The target is a Rid family hydrolase from Actinomycetes.

Target sequence: MSSVTPTGARTDRVVIPAGTEGGVARYRSVPARITGDLMFISGQIGSIGSDGELVADAAEQARNAIAGLGDVLAEAGCTFADVVELTTYHTGGWQAAEDTFVPAKADVFPEPYPAWTAVGVTDLAYGAVIEIAAVARIPQKDCS

Starting antibody Fv, with heavy (HC) and light (LC) chains each numbered sequentially: VH: EVQLQQSGPELVKPGASVKISCKASGYIFENSAMNWMKQSPEKSLEWIGEIHLVLDYTTDNQKFKAKATLTVDKSSSTAYMQLKSLTSEDSAVYYCARGKNGYWGQGTSVTVSS VL: DIVLTQSPASLAVSLGQRATISCRASESLTRISKIKLQWYQQKPGQPPKVLIYAASNLASGVPARFSGSGSGTDFSLNIHPVEEDDIAMYFCQQKFRYPSTFGGGTKLEIK

A model of the two together, with the target as the first chain:
Amino acid sequence: MSSVTPTGARTDRVVIPAGTEGGVARYRSVPARITGDLMFISGQIGSIGSDGELVADAAEQARNAIAGLGDVLAEAGCTFADVVELTTYHTGGWQAAEDTFVPAKADVFPEPYPAWTAVGVTDLAYGAVIEIAAVARIPQKDCS
Amino acid sequence: EVQLQQSGPELVKPGASVKISCKASGYIFENSAMNWMKQSPEKSLEWIGEIHLVLDYTTDNQKFKAKATLTVDKSSSTAYMQLKSLTSEDSAVYYCARGKNGYWGQGTSVTVSS
Amino acid sequence: DIVLTQSPASLAVSLGQRATISCRASESLTRISKIKLQWYQQKPGQPPKVLIYAASNLASGVPARFSGSGSGTDFSLNIHPVEEDDIAMYFCQQKFRYPSTFGGGTKLEIK
Repeated sequence: MSSVTPTGARTDRVVIPAGTEGGVARYRSVPARITGDLMFISGQIGSIGSDGELVADAAEQARNAIAGLGDVLAEAGCTFADVVELTTYHTGGWQAAEDTFVPAKADVFPEPYPAWTAVGVTDLAYGAVIEIAAVARIPQKDCS
Repeated sequence: EVQLQQSGPELVKPGASVKISCKASGYIFENSAMNWMKQSPEKSLEWIGEIHLVLDYTTDNQKFKAKATLTVDKSSSTAYMQLKSLTSEDSAVYYCARGKNGYWGQGTSVTVSS
Repeated sequence: DIVLTQSPASLAVSLGQRATISCRASESLTRISKIKLQWYQQKPGQPPKVLIYAASNLASGVPARFSGSGSGTDFSLNIHPVEEDDIAMYFCQQKFRYPSTFGGGTKLEIK
């Protein structure tokens, strides 16, 4: 059995977009990990803005979380079309997700749509109202 | 309303160290990142590093890693930058800046006398 | 490191006319329609003040005669009409990758 190391900016088994390195050290977790042709993407939250600020607004958080997912996908040479499964965690009741996350999600995921499970939870880190975990399929041409 | 008040000018000898303070007011200090910049006499700007207060880590520009140490005191809402082993090349105006929307302190002039 | 190349280094513009300052990045600053490019104004003896964030969004309190545009690697700051108060240095900054970097600056003068 042989392994193939992908070319470009990606490491063989982990995906770490620029600016996310601190979380790796702090929590000993990576933004994504690749095994075979699947990439497992850690939960993306939107309560921390790109300038390091806490963000309270739920619609802004939804956009930020989706942008974080997009950053991981782009770092791996993927797009939103490569996402096969989403698991999303929500605080503050389902209507809030319907008003913020659902429209934002609809704007970025093309057919074929990912499988999706959404779960209400009591709390998320750093005041997050949404966290997005995902699994993506690595495109054959751009895979390890 | 957002204000970043920096410590006063420094005149120091080569080889000395200096510690510049940056006191924040008008926002929740630990909810935003703090950045430090160097502006040379020729006006060029360089980013020194960032303290990410929400996630509690520091990212340094490798060029300044041996020169500058960034710290904070959350109880006083104050960020600090220590510059060590000063040379004439370190003579500059140093700024702190809040990450979001780029509010900058008034600057601290450091002059290293020969 | 991402290199930002500003042009021109110096610009003299008559009052009421248009000033255009260019900032070109050595690699794309755009990710999922998010653009990590800011513009600053620095008047003599003062710290830099943000004018534009995300390439085109006007910062609070900045007059509408300032505008920003561009994506990818090519960005512009536009001032129209130019007023005497606009005499300053102008810088672009990228916040896309560490280390964050600045353009070399553009000096705007009247006449």

None of these binders has been made or assayed, so all structures and binding effects are predictions.

## Mutant 1

Problem: How does HC A33L/LC Y98E compare with the starting design?

Solution: Predicted affinity falls sharply. Originally, HC A33 grazes target D51 and G52, and LC Y98 rests on target G19. The mutant cannot be placed reliably, so neither the larger leucine nor the new negative charge can be singled out. The starting design remains the current lead.

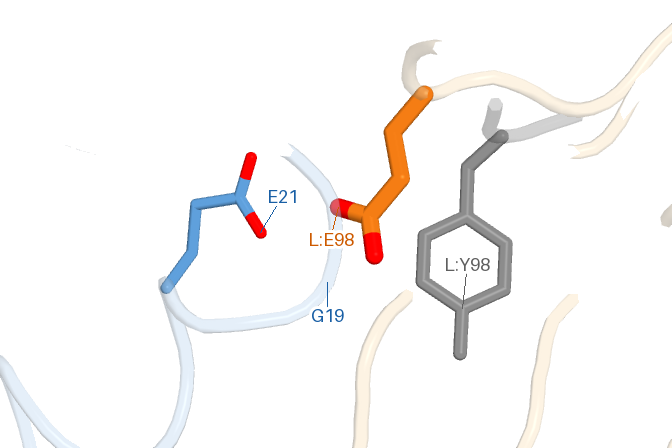
LC Y98E near target G19 and E21, with the old side chain gray, the new one orange and target residues blue. In every panel, a dashed line is a polar contact in that particular model; the text follows the consensus of the predictions, so the two can differ.

## Mutant 2

Problem: What does HC G99Y do to the current lead?

Solution: It is predicted to be deleterious. Glycine only brushes target D51, whereas tyrosine packs against it. A bulky, uncharged ring may be a poor partner for this carboxylate despite the added contact. The replacement is dropped.

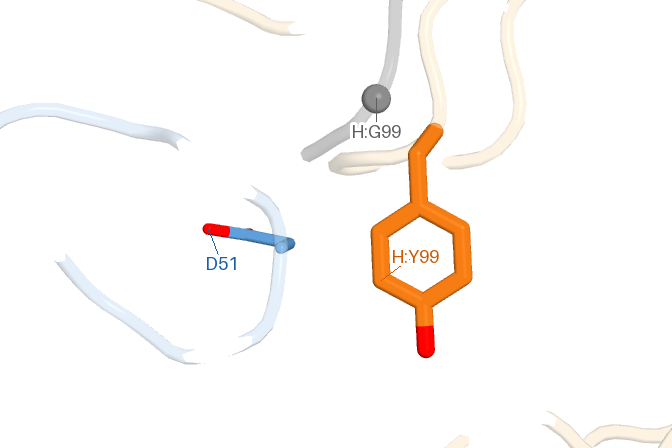
HC G99Y beside target D51.

## Mutant 3

Problem: How does HC N31W/S32N/Y57N fare?

Solution: It is expected to be a much weaker binder and is discarded. In the current lead, HC N31 packs on target L54 and shares a backbone hydrogen bond with it, while HC S32 skims target G52 and E53. HC Y57 lies on target G22 and hydrogen-bonds to the target G19 backbone. Disturbing both patches may be costly, but no dependable pose shows how.

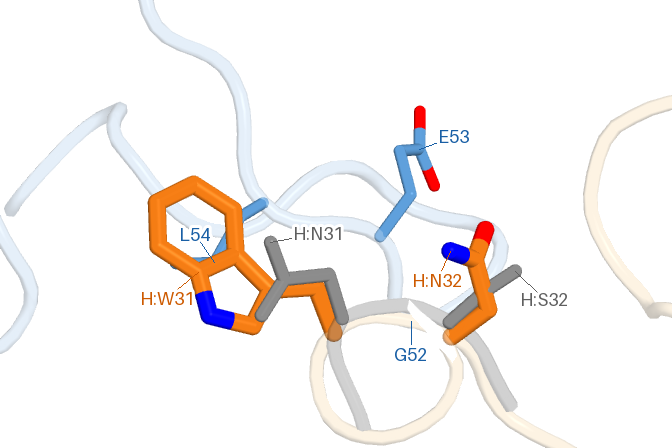
HC N31W/S32N overlaid on the earlier pose, near target G52, E53 and L54.

## Mutant 4

Problem: What follows from HC V54M/G99H?

Solution: Predicted binding is far weaker, and the current lead stands. HC V54 nestles against target I48, L54 and Y126, and HC G99 lies at the edge of target D51. Both replacements add bulk, so crowding is plausible, though the mutant's placement is too uncertain to confirm it.

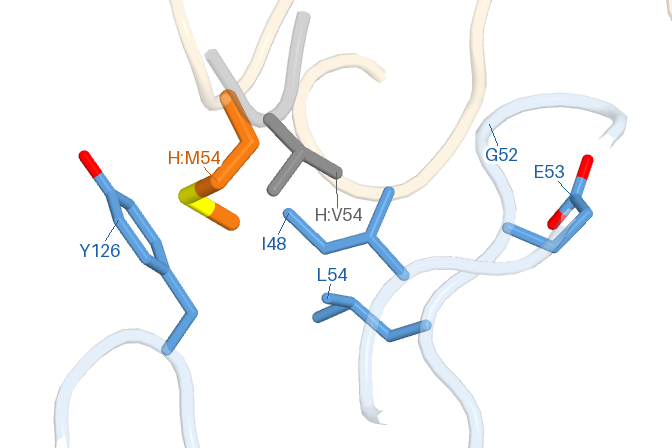
HC V54M among target I48, L54 and Y126.

## Mutant 5

Problem: What is the effect of HC A33I/Y57M/LC Y98Q?

Solution: The combination is predicted to be strongly deleterious and is set aside. It enlarges HC A33 beside target D51 and G52 and removes the rings covering target G19 and G22. Glycines expose flat backbone that may favor aromatic partners, but without a credible pose this remains an inference.

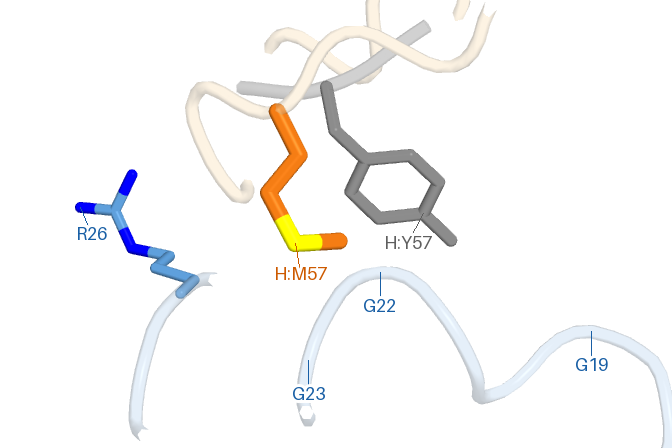
HC Y57M near target G19, G22, G23 and R26.

## Mutant 6

Problem: Does HC L55I/LC I32V/Y98K change predicted binding?

Solution: It is predicted to be neutral. HC I55 keeps leucine's hydrophobic contacts with target I48 and Y126. LC V32 gives up isoleucine's packing on target G70 and F80 and only grazes target D71, while LC K98 loses tyrosine's contact with target G19. Those contacts seem dispensable in this combination. The current lead is retained.

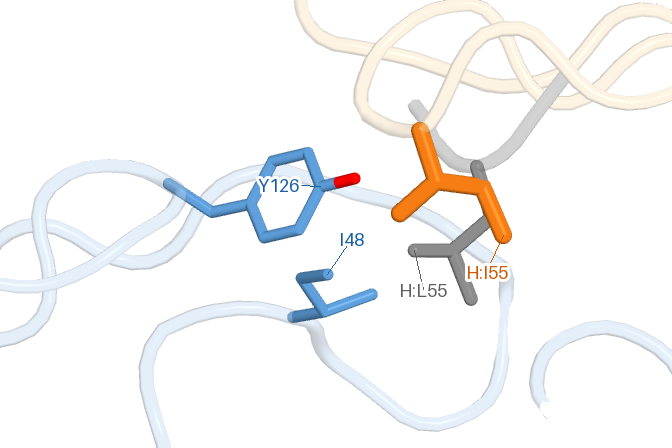
HC L55I against target I48 and Y126.

## Mutant 7

Problem: How does HC G99T/K100G/LC Y98R compare?

Solution: Predicted affinity drops steeply, and no reliable complex emerges. The mutant puts a branched residue near target D51, removes the lysine lying against target E53 and replaces the ring on target G19. Losing a positive charge beside an acidic loop may contribute, although that replacement is not isolated. None is kept.

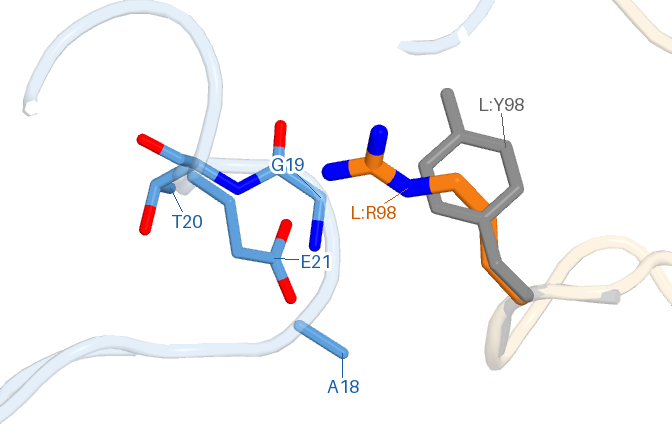
LC Y98R overlaid on the earlier pose, near target A18, G19, T20 and E21.

## Mutant 8

Problem: What happens with HC Y57F/LC I32R/F96I?

Solution: A much weaker binder is expected, so the current lead stays. Phenylalanine lacks the hydroxyl that lets HC Y57 bond to the target G19 backbone. Arginine brings charge to where LC I32 meets target G70 and F80, and LC F96 has only a glancing contact with target A18 to lose. With the new pose unresolved, the cause is uncertain.

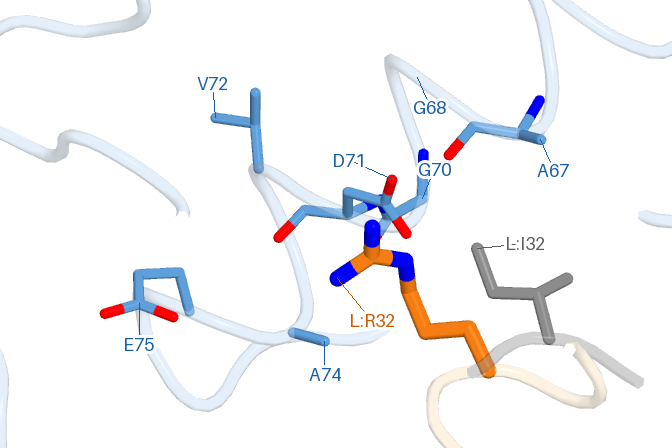
LC I32R overlaid on the earlier pose, near target G70, D71 and A74.

## Mutant 9

Problem: What does HC G99K do?

Solution: It is predicted to be beneficial. Lysine turns glycine's marginal contact with target D51 into packing. Tyrosine also packs there in mutant 2, so the advantage probably comes from a flexible, positive side chain beside the acid. This mutant becomes the current lead.

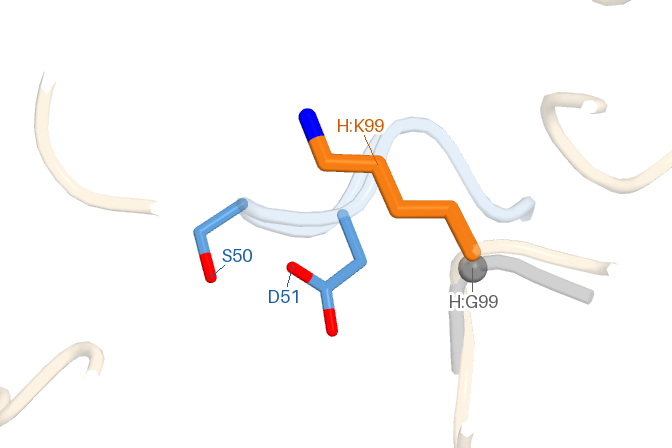
HC G99K beside target S50 and D51.

## Mutant 10

Problem: How does the current lead respond to HC S32F/Y57N/K99P?

Solution: Predicted binding weakens greatly. The mutant adds a large ring near target G52 and E53, removes the ring on target G22 and trades the lysine at target D51 for rigid proline. Any of these could matter, and no trustworthy pose separates them. All are discarded.

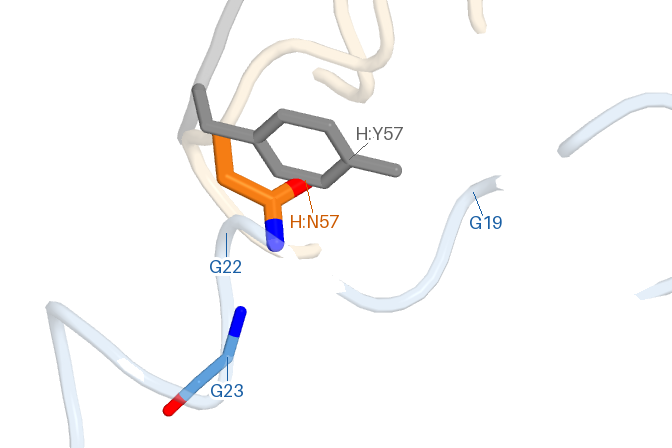
HC Y57N near target G19, G22 and G23.

## Mutant 11

Problem: What results from HC Y57W/LC I32V/K34R?

Solution: Predicted affinity rises, and all three replacements enter the current lead. Tryptophan extends tyrosine's coverage of target G22 to G23. LC V32 packs on target F80, whereas isoleucine lies on target G70. LC K34 only skims target S50 and A67, but arginine packs on A67 and forms a salt bridge with target D71. HC I51 and T58 also gain contacts at the target's N-terminus. The broader ring and new charge pair are plausible contributors, though neither is tested alone.

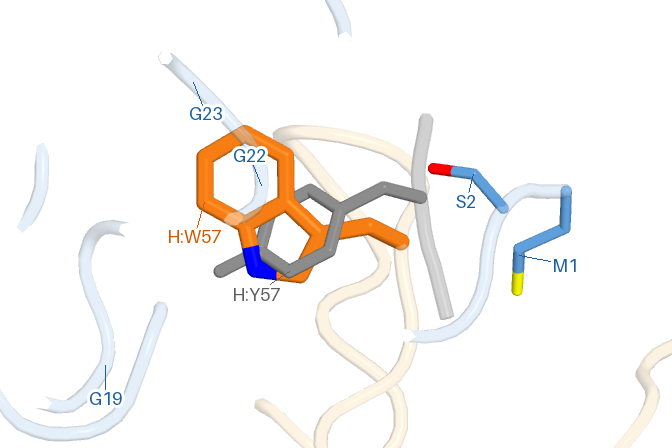
HC Y57W with target G19, G22, G23 and N-terminal M1 and S2.

## Mutant 12

Problem: Does HC T58V make a difference?

Solution: Predicted affinity is essentially unchanged, and threonine stays. Valine preserves the packing on target M1 and S3 and the backbone hydrogen bonds with target S2 and V4. A hydrogen bond to target S3 disappears, as does LC V32's contact with target F80. The threonine hydroxyl apparently adds little.

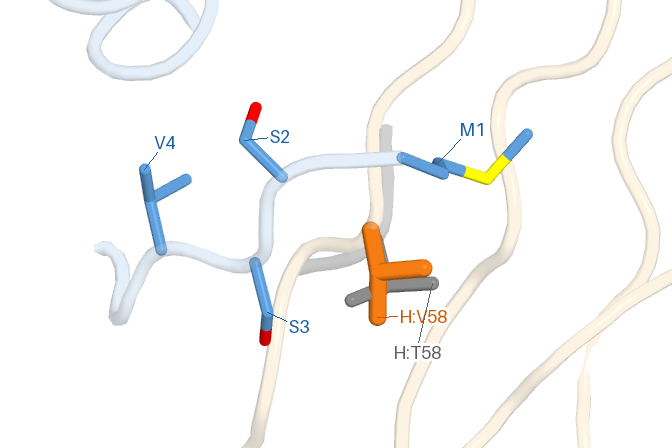
HC T58V alongside target M1, S2, S3 and V4.

## Mutant 13

Problem: How does LC I35T/K36R fare?

Solution: It is expected to be a stronger binder and becomes the current lead. Neither residue at LC 35 touches the target consistently. LC K36 hydrogen-bonds to target S50 and forms a salt bridge with target D51. Arginine keeps that bridge, packs on S50 and bonds to its backbone. LC R34 also comes to lie against target R63, despite their like charges. Arginine's broad guanidinium group at LC 36 may explain the gain, but an indirect effect of threonine remains possible.

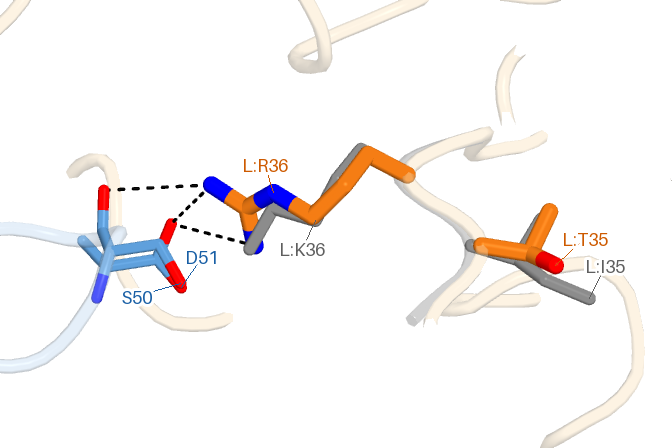
LC I35T/K36R near target S50 and D51.

## Mutant 14

Problem: What does HC K99G do in this setting?

Solution: Predicted binding is weaker. Lysine now packs on target D51 and hydrogen-bonds to the target S50 backbone, while glycine scarcely reaches D51. HC S32 also loses its bond to the D51 backbone, and HC N31 shifts its packing from target E53 to L54. The reversal supports the result of mutant 9, and lysine is retained.

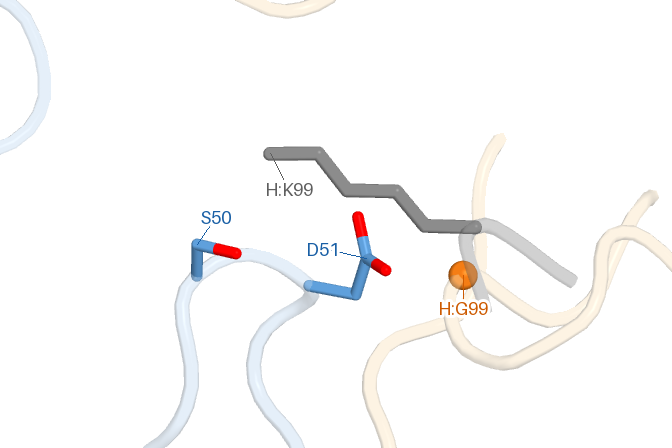
HC K99G beside target S50 and D51.

## Mutant 15

Problem: What is the outcome of HC H52L/LC R31G/V32I?

Solution: Predicted affinity falls substantially. The pose shifts, although leucine, like histidine, packs on target G52. LC I32 adds target G70 and A74 to valine's contact with target F80. LC G31 loses arginine's salt bridge with target D71 and its packing on G70 and A74. That loss is a likely contributor, but it is not isolated. The current lead holds.

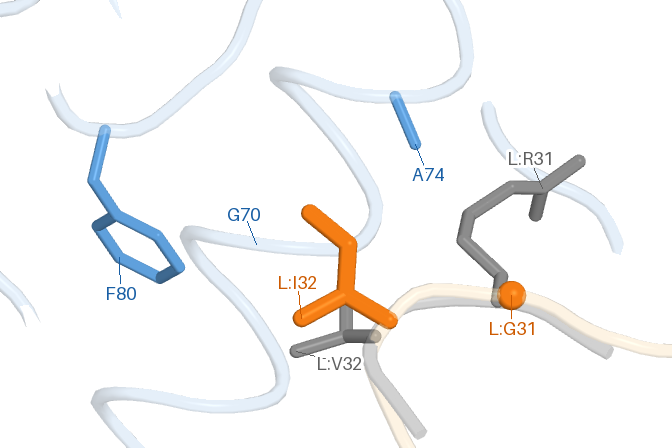
LC R31G/V32I near target G70, A74 and F80, with the old binder overlaid on the new pose.

## Mutant 16

Problem: How does HC H52I compare with the current lead?

Solution: It is predicted to be deleterious and is not kept. Histidine lies against target G52, which isoleucine only brushes. HC A33 gains packing on G52, but HC S32 loses its bond to the target D51 backbone. A flat ring may fit this glycine better than a branched chain does.

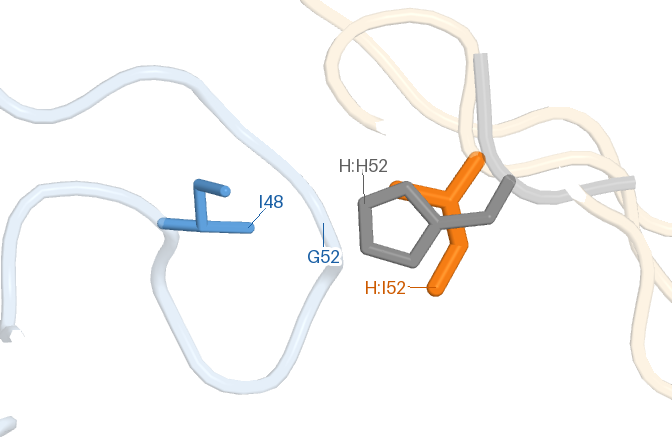
HC H52I near target I48 and G52.

## The final design

Mutant 13 is the best overall, with predicted binding far stronger than at the start. It carries HC Y57W/G99K and LC I32V/K34R/I35T/K36R.

Final sequence: VH: EVQLQQSGPELVKPGASVKISCKASGYIFENSAMNWMKQSPEKSLEWIGEIHLVLDWTTDNQKFKAKATLTVDKSSSTAYMQLKSLTSEDSAVYYCARKKNGYWGQGTSVTVSS VL: DIVLTQSPASLAVSLGQRATISCRASESLTRVSRTRLQWYQQKPGQPPKVLIYAASNLASGVPARFSGSGSGTDFSLNIHPVEEDDIAMYFCQQKFRYPSTFGGGTKLEIK

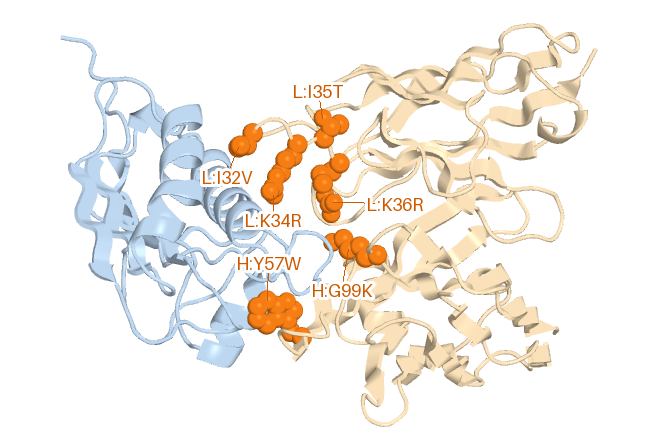
The final complex, with the target pale blue, the binder pale orange and changed side chains as orange spheres.

The predictions favor positive side chains around the target's S50–E53 loop. HC K99, HC K100, LC R36 and LC K95 all meet target D51, the last two through salt bridges, while HC N31, S32 and A33 hydrogen-bond to the backbone of target D51 and L54. LC R31 and R97 pair with target D71 and E75, and LC R34 hydrogen-bonds to target N64.

Flat rings appear to suit the target's glycines, with HC H52 on G52 and HC W57 on G22 and G23. Compact hydrophobic residues serve elsewhere: HC V54 and L55 cover target I48 and Y126, and LC V32 meets target F80.

The predictions argue most directly against glycine or tyrosine at HC 99 and isoleucine at HC 52. On weaker evidence from combined replacements, they also disfavor enlarging HC 31–33 or 54, losing the hydrogen-bonding ring at HC 57, and removing the charge at HC 100 or LC 31.